The starting design was a 65-residue minibinder modelled against pyridoxamine 5-phosphate oxidase from Luteipulveratus. Its first strand lay between two target strands, its second paired with the target's N-terminal segment, and its second helix covered an adjoining surface. Nothing was measured in the laboratory: all structures and outcomes were computed predictions.

Target sequence: MAFLRAINVGGHTVTMARLRELVGELGYADVATFIASGNLIVTTDRTPRQVEKDVASGLEKALGYAVETYVRTPVELSAIGEAEPFGTVEDGHKVQVGFLTAALKADAARAVEDLSNDYDTLRVDGREIYWHTRGGVSGSLIKPAVFARTLTVPTTMRNVNTIRRLVAKYPPG

Starting design: MKIRYIIFLEYEMTLIAIPDKGIYVVVFGDVPFRVSKEEFEEGLKDPAEMYYKMMDRLDEVEEKE

Predicted structure:
């Protein structure tokens, strides 16, 4: 006899189609997603702060739990993708970009950067954490609990190549 | 004036097992990844570590596109 066990991590069970529907119900037209990875695209005359507030509270109301949202423009993402704080990246090395809702205070940013080691290099700039690894985050010498305890605020990560692909599809201006 | 925004959300991760068939799957960002029983059990014990493994695996799939 076969047993199917399903365990959701992160506390939410929402599909991309459902996310598009919910954001559309908030009044955003032509809602799209990019790859099945929680990347939503909207076009609106609302401000970034209004978008952040509307989506976060609308999703929480509809789903019954808090969903942290990180909002950027194509101009911001273009700058992020071009930043290259580590210069030329060697074959096999990876760069992740961690998004924040607000810039870290200088002491917190320094604490995060101090987690760097022979495998992991962290740089904080603005509302972004740049994370270079020699072979991907699964090989990190930084335990996730240590990272979370040091950062103390939520973040979500995307490979810098995903960001560059997003910008290629949705360019600035 | 209309402005385009990209909204990033945390990836959804679901662990699914069919032990009688020796099948262990992690669904991450709506992509299913077959994993070993050992990896699956490690993921149950330490979901944060599994999340980072799945980030790397999803990146590998996306890079081949």
């Amino acid at each position: 006899m076969a047993f199917l066990r399903a365990i959701n991590v992160g506390g939410h069970t929402v599909t991309m189609a459902r996310l598009r529907e919910l954001v559309g119900e908030l009044g955003y037209a032509d809602v799209a997603t990019f790859i099945a990875s929680g990347n939503l695209i909207v076009t609106t005359d609302r401000t970034p702060r209004q978008v952040e507030k509307d989506v976060a509270s609308g999703l929480e109301k509809a789903l019954g739990y808090a969903v942290e949202t990180y909002v950027r423009t194509p101009v911001e993402l273009s700058a992020i993708g071009e930043a290259e704080p580590f210069g030329t990246v060697e074959d096999g090395h990876k760069v992740q970009v961690g998004f924040l809702t607000a810039a870290l205070k200088a002491d917190a940013a320094r604490a995060v950067e101090d987690l760097s080691n022979d495998y992991d290099t962290l740089r904080v700039d603005g509302r972004e954490i740049y994370w270079h690894t020699r072979g991907g985050v699964s090989g990190s010498l930084i335990k996730p609990a240590v990272f979370a305890r040091t950062l103390t605020v939520p973040t979500t990560m995307r490979n810098v190549n995903t960001i560059r692909r997003l910008v290629a599809k949705y360019p600035p201006g | 004036m209309k402005i385009r925004y990209i909204i990033f959300l945390e990836y959804e991760m679901t662990l699914i097992a069919i032990p009688d068939k020796g099948i262990y799957v992690v669904v991450f960002g709506d992509v299913p990844f077959r994993v070993s029983k050992e990896e699956f059990e490690e993921g149950l014990k330490d979901p944060a570590e599994m999340y980072y493994k799945m980030m790397d695996r999803l990146d590998e799939v996306e890079e081949k596109e």

## Trial 1: position 65

The replacement p.Glu65Gln neutralized the binder's last side chain, which had no lasting target contact. Per the model, it probably did not alter affinity, and it was not retained. Glutamine likewise found no stable partner.

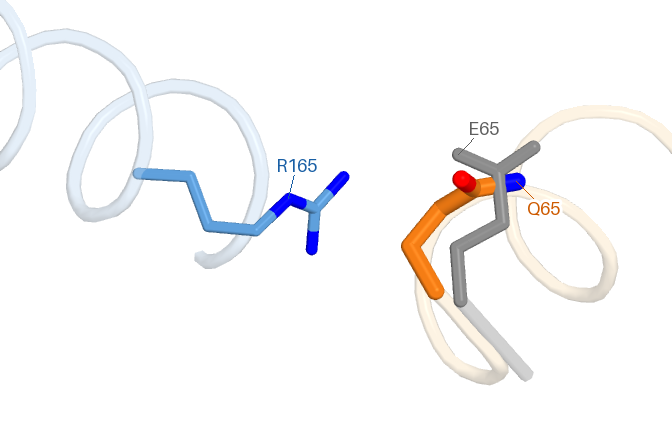
The p.Glu65Gln site near target Arg165, with the old side chain gray, the new orange and the target blue. These views use one predicted model apiece and draw its polar contacts as dashes; only those that persist from model to model count as bonds in the text.

## Trial 2: positions 12 and 30

In p.Glu12Lys + p.Asp30Ala, two acidic loop residues that touched target His12 and Met16, respectively, were replaced. Predicted affinity rose, making this the best design so far. Lys12 lay against target Gly11, His12 and Tyr65 and hydrogen-bonded to the Ala66 backbone, while Ala30 grazed Val14. Either lysine's reach or the removal of charge beside a nonpolar patch may have helped.

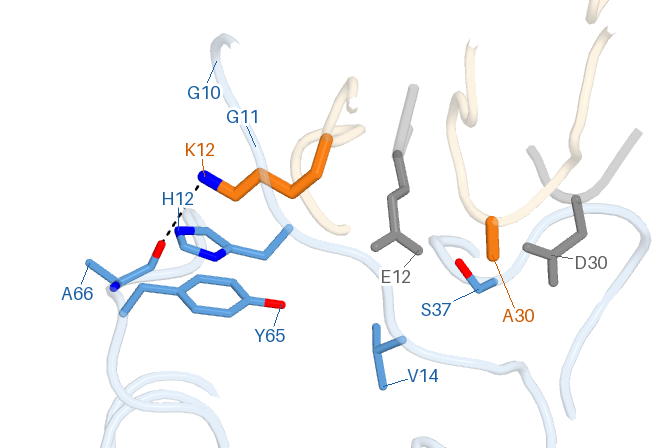
The p.Glu12Lys + p.Asp30Ala sites with target His12, Val14, Tyr65 and Ala66.

## Trial 3: positions 10 and 52

Before p.Glu10Asp + p.Tyr52Glu, loop residue Glu10 paired with target Glu68, and helical Tyr52 contacted target Trp131, Val137, Ser140 and Pro144. The pair strongly disfavored predicted binding. Asp10 kept the backbone pairing, but Glu52 reached only Val137. Putting a charge on this largely nonpolar surface was the likelier cause, although it was not tested alone.

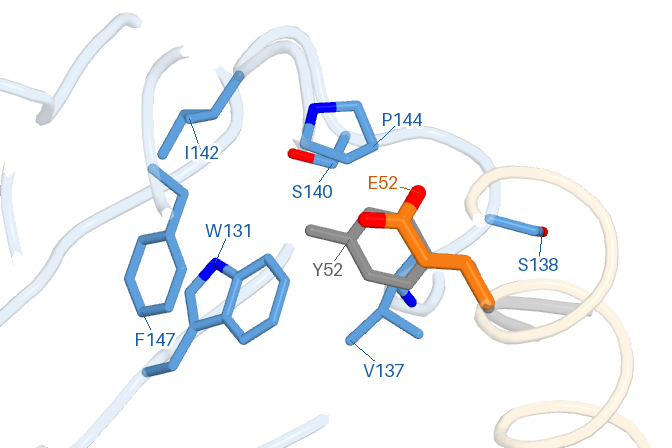
The p.Tyr52Glu site with target Trp131, Val137 and Pro144.

## Trial 4: position 48

The helix replacement p.Ala48Gly removed a methyl group resting on target Pro144. The model indicated a probable gain in affinity, and the replacement was carried forward. Gly48 only brushed Pro144, while binder Tyr52 gained a hydrogen bond to the target's Ile142 backbone, perhaps because the helix had more room to settle.

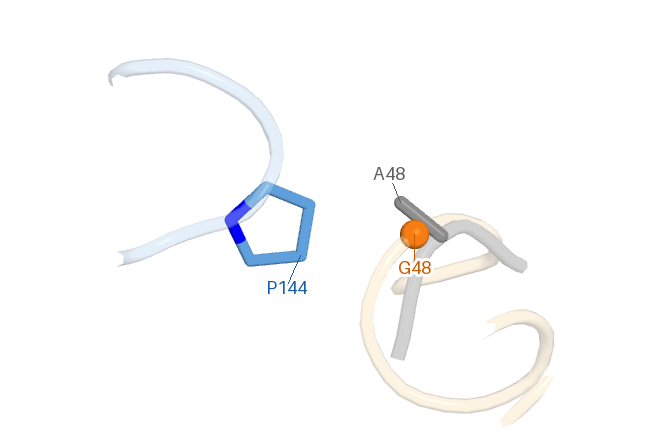
The p.Ala48Gly site beside target Pro144.

## Trial 5: positions 3 and 9

The first strand received p.Ile3Lys + p.Leu9Pro. Ile3 had paired with target Thr44, while Leu9 had nestled among target Leu19, Leu40 and Leu59 and bonded through its backbone to Gly38 and Arg158. Predicted affinity fell sharply. Neither new residue held a contact. Proline lacks an amide hydrogen and probably interrupted the strand pairing.

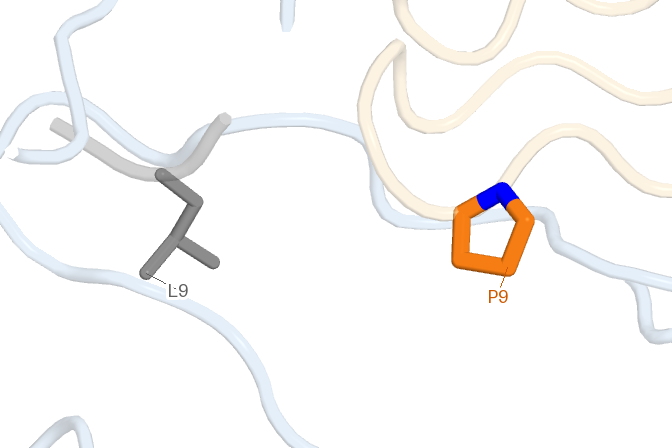
The p.Leu9Pro site, with the old binder overlaid on the new pose.

## Trial 6: position 13

In the second strand, p.Met13Trp enlarged a residue that lightly touched target Val9, Gly10 and Gly11. This strongly disfavored modelled binding. Tryptophan made only marginal contacts, and binder Tyr11 lost its hydrogen bond to target Arg158, suggesting that the bulky ring disturbed the preceding loop.

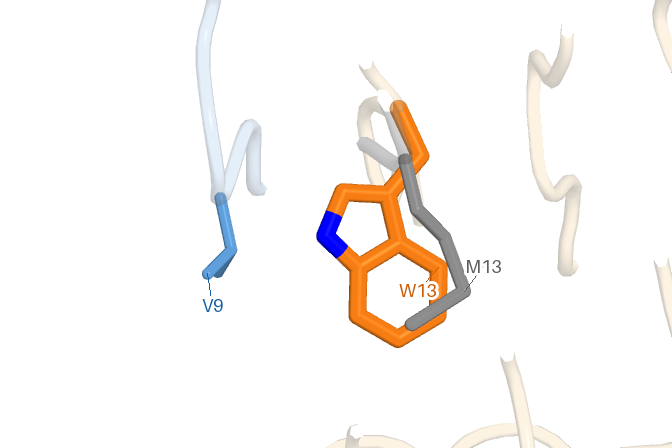
The p.Met13Trp site near target Val9.

## Trial 7: positions 7 and 14

The pair p.Ile7Tyr + p.Thr14Tyr altered both strands. Ile7 had sat among target Leu40, Val42, Val51, Val55 and Val71, and Thr14 against target Thr13. Per the model, affinity probably dropped greatly. The binder shifted, leaving Tyr7 on target Val9 and Tyr14 on Gly11. The aliphatic pocket may have been too small for tyrosine.

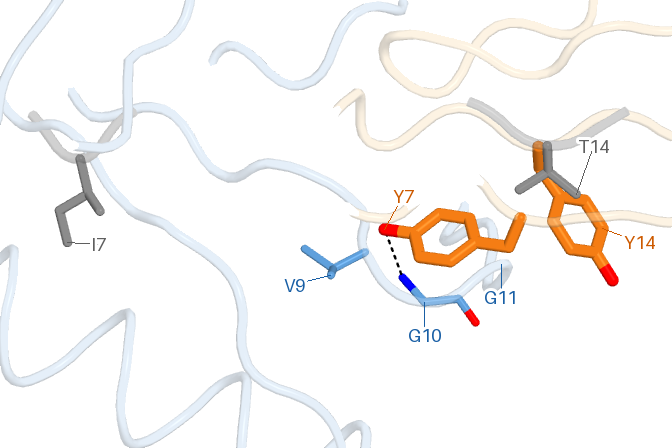
The p.Ile7Tyr + p.Thr14Tyr sites near target Val9 to Gly11, with the old binder overlaid on the new pose.

## Trial 8: positions 30 and 65

Before p.Ala30Phe + p.Glu65Gln, Ala30 only skimmed target Val14, Met16 and Ala36, and Glu65 skimmed target Arg165. Predicted affinity rose, and both replacements were kept. Phe30 covered a target patch including Val14, Met16 and Leu19, while Gln65 met Ile35 and bonded to the Ala36 backbone. Burial of the ring plausibly helped, as p.Glu65Gln alone had been neutral, though in an earlier background.

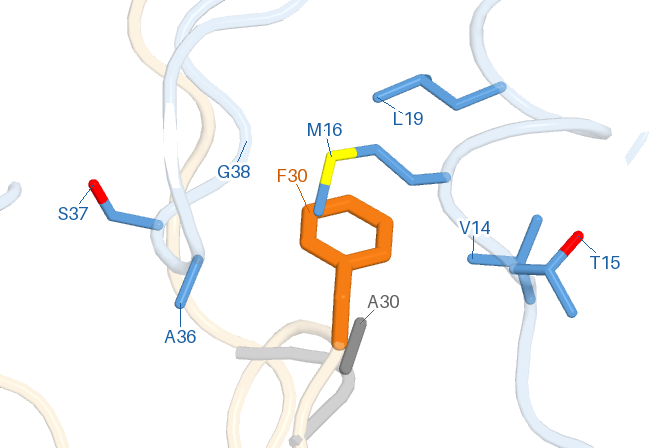
The p.Ala30Phe site with target Val14, Met16 and Leu19.

## Trial 9: positions 52 and 56

The helix received p.Tyr52Met + p.Asp56Tyr. Tyr52 had spanned target Trp131 and Pro144, and Asp56 had hydrogen-bonded to target Val137 and Ser138. The pair disfavored predicted binding. Both new residues still touched the target, but the hydrogen bonds at both positions disappeared, which could explain the decline.

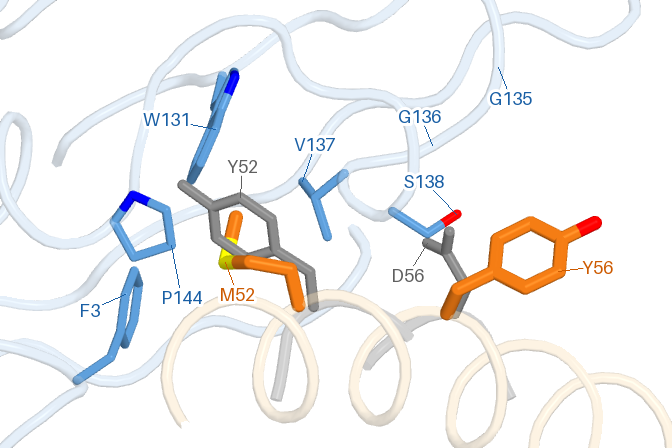
The p.Tyr52Met + p.Asp56Tyr sites with target Trp131, Val137, Ser138 and Pro144.

## Trial 10: positions 5 and 59

In p.Tyr5His + p.Asp59Thr, the strand tyrosine had contacted target Val42, Pro48 and Val71, among others, and the helical aspartate had bonded to target Gln96 and Asn159. Modelled affinity was probably unaltered, and neither replacement was kept. His5 preserved the hydrogen bonds and much of the packing, and Thr59 still bonded to Gln96, apparently enough to compensate.

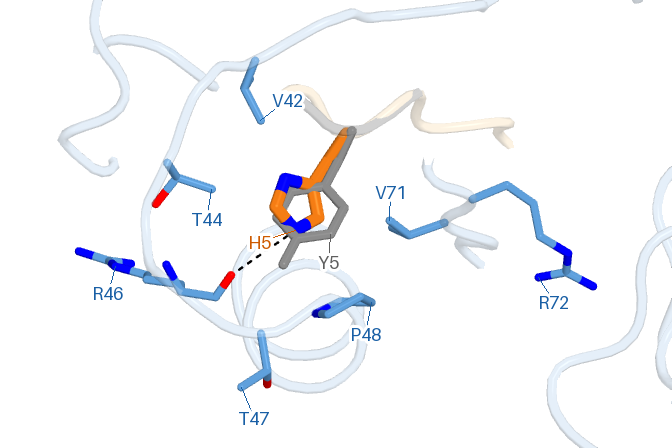
The p.Tyr5His site with target Val42, Arg46, Pro48 and Val71.

## Trial 11: positions 10 and 56

The pair p.Glu10His + p.Asp56Leu removed one carboxylate beside target Glu68 and another bonded to target Val137 and Ser138. Predicted affinity fell steeply. His10 kept the backbone pairing and added bonds to target Thr155 and Thr156, whereas Leu56 scarcely reached Ser138. Loss of the aspartate's bonds was a likely cause, though histidine may have contributed.

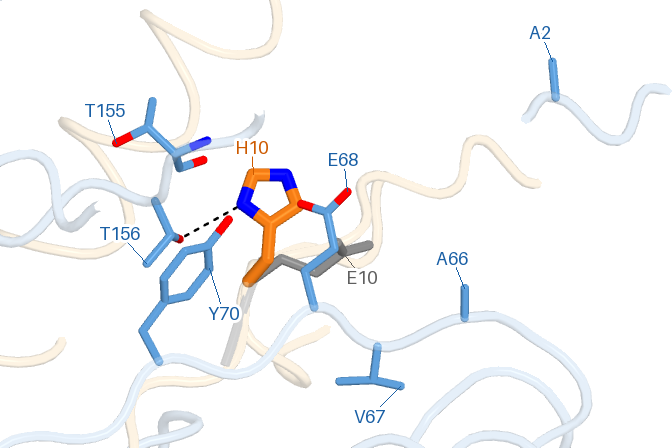
The p.Glu10His site with target Glu68, Thr155 and Thr156.

## Trial 12: positions 11 and 30

Two loop aromatics were exchanged in p.Tyr11Arg + p.Phe30Gly: Tyr11 had lain on target Ser37 and Arg158, and Phe30 on the target's Met16 patch. The predicted influence on binding was neutral, and the pair was set aside. Arg11 bonded to Ser37 but approached the like-charged Arg158, while Gly30 gave up nearly all packing. The contacts did not explain this tolerance.

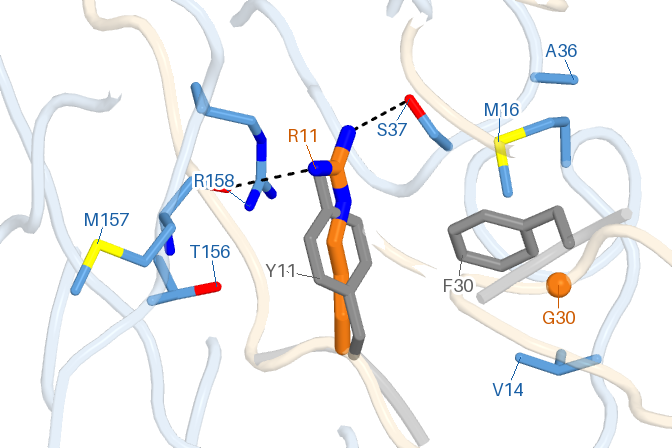
The p.Tyr11Arg + p.Phe30Gly sites with target Val14, Met16, Ser37 and Arg158.

## Trial 13: position 13

When p.Met13Leu was tried, the methionine paired with the backbone of target Ala6 and Asn8 and touched Ile7. Per the model, affinity probably did not change, so methionine stayed. Leucine held no persistent contact, suggesting that these interactions contributed little.

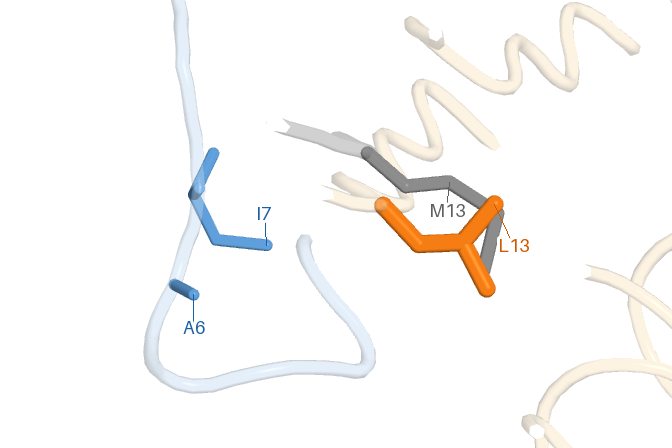
The p.Met13Leu site near target Ala6 and Ile7.

## Trial 14: positions 8 and 14

Before p.Phe8Gln + p.Thr14Leu, Phe8 occupied a pocket including target Leu77, Phe99 and Leu166, and Thr14 touched target Asn8. Predicted affinity stayed level with the best design so far, which was retained. Gln8 kept the strand pairing and bonded to target Asn39, while Leu14 met target His12 and Tyr65, possibly offsetting the lost aromatic packing.

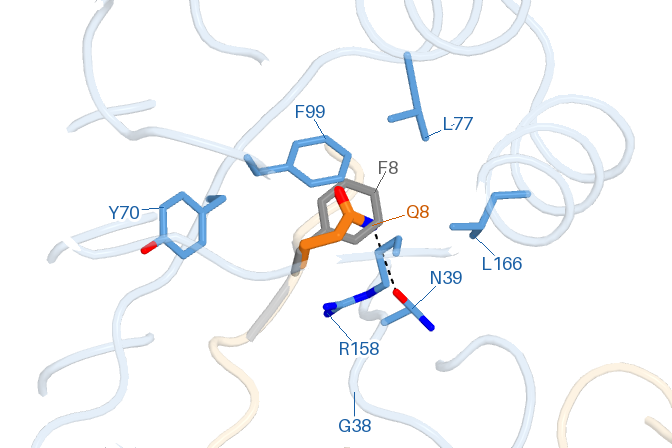
The p.Phe8Gln site with target Asn39, Leu77, Phe99 and Leu166.

## Trial 15: positions 9 and 14

The pair p.Leu9Pro + p.Thr14Ala replaced the leucine lodged among target Leu19, Leu40 and Leu59 and the threonine on target Asn8. It strongly disfavored computed binding. The binder moved, Pro9 had no stable contact, and Ala14 met target Val9. As in trial 5, disruption of the strand by proline was the likely reason.

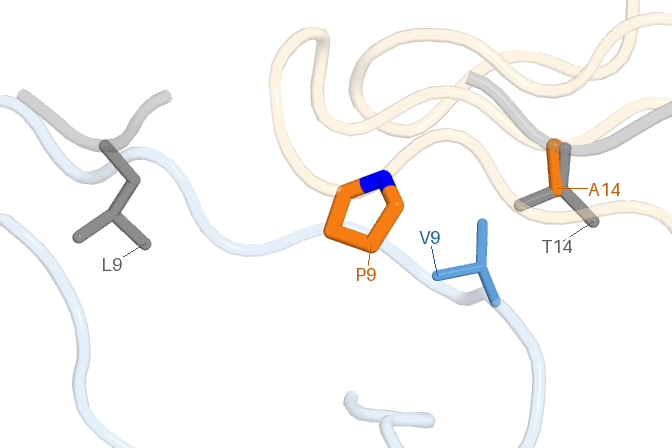
The p.Leu9Pro + p.Thr14Ala sites with target Val9, the old binder overlaid on the new pose.

## Trial 16: positions 55 and 62

In the helix, p.Met55Ile + p.Glu62Lys replaced a methionine on target Gln96, Val137 and Met157 and a glutamate bonded to target Ser37, Thr162 and Arg165. The model indicated that affinity probably decreased. Ile55 kept the same partners, but Lys62 lost the hydrogen bonds and approached target Arg158, making charge reversal the more plausible cause.

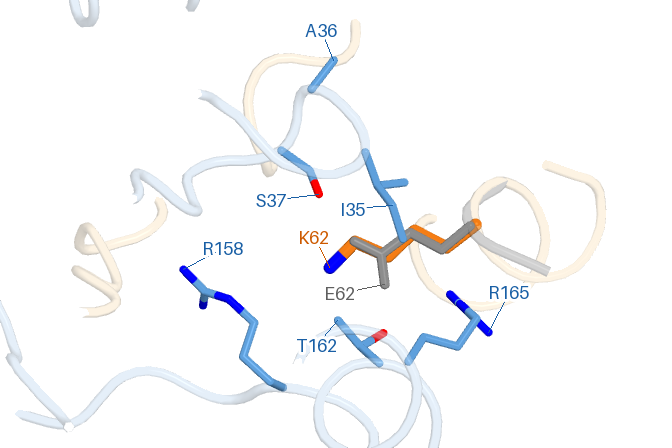
The p.Glu62Lys site with target Ser37, Arg158, Thr162 and Arg165.

## Trial 17: position 3

Here p.Ile3Lys was tried alone, at a residue paired with target Thr44 through its backbone. Predicted affinity stayed level, and isoleucine was retained. Lysine made the same bond, which further implicated proline in trial 5.

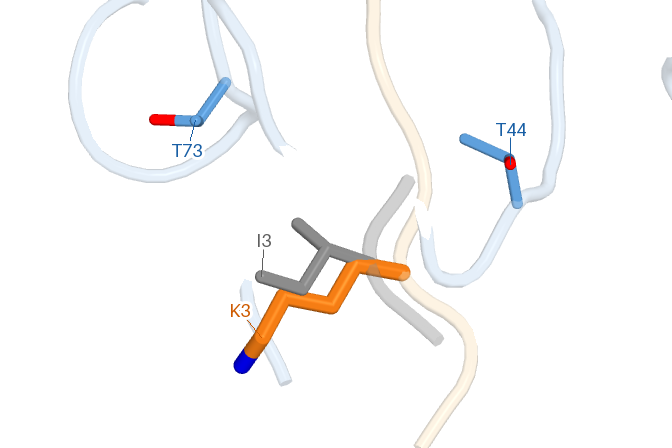
The p.Ile3Lys site with target Thr44 and Thr73.

## Trial 18: positions 30 and 53

Before p.Phe30Ser + p.Lys53Ser, Phe30 covered the target's Met16 patch and helical Lys53 just reached target Ser138. The pair disfavored predicted binding. Ser30 traded the packing for a bond to the target's Val14 backbone, and Ser53 remained peripheral. Since glycine had been tolerated at position 30, albeit alongside Arg11, serine's polarity may have mattered more than loss of the ring.

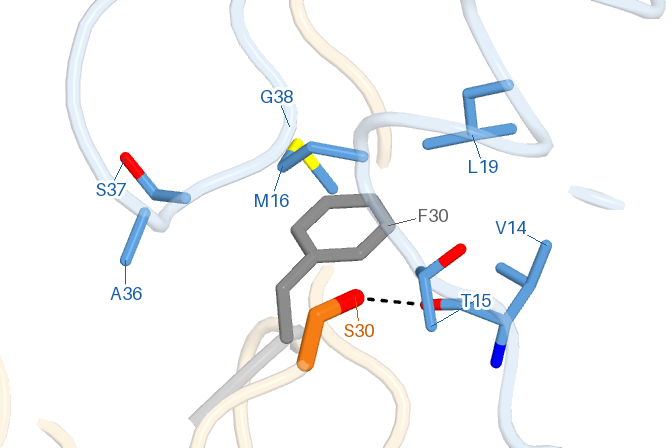
The p.Phe30Ser site with target Val14, Met16 and Leu19.

## The resulting design

The best design overall came from trial 8 and carried p.Glu12Lys + p.Asp30Phe + p.Ala48Gly + p.Glu65Gln. Its predicted binding was far better than that of the start, and its interface was modelled with confidence.

Final design: MKIRYIIFLEYKMTLIAIPDKGIYVVVFGFVPFRVSKEEFEEGLKDPGEMYYKMMDRLDEVEEKQ

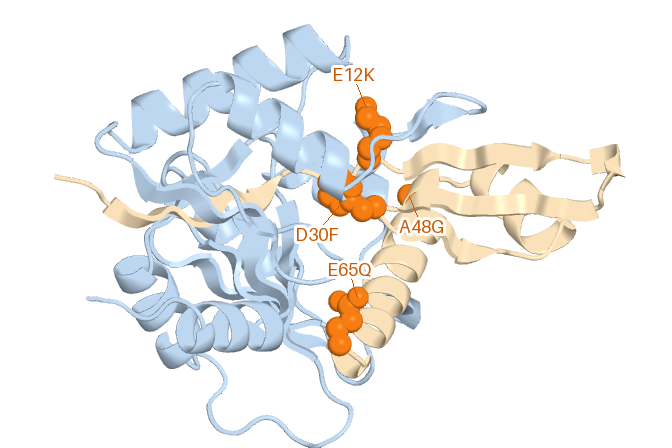
The final complex, with the target pale blue, the binder pale orange and side chains differing from the start as orange spheres.

The predictions favored an unbroken first strand, with aliphatic Ile7 and Leu9 filling the target's hydrophobic pockets. On the binder's helix, they favored aromatic Tyr52, small Gly48, and carboxylates at positions 56 and 62 to accept hydrogen bonds. In its loops, they favored Lys12 together with a nonpolar residue at position 30. Binder positions 3, 5, 8, 11 and 59 tolerated the alternatives tried.

The variants to avoid carried proline at position 9, large aromatics at 7 or 13, glutamate at 52, hydrophobic residues at 56 or lysine at 62. Most of these preferences were inferred from paired replacements, and because both variants altering binder Glu10 also fared far worse, the predictions favored keeping that residue too.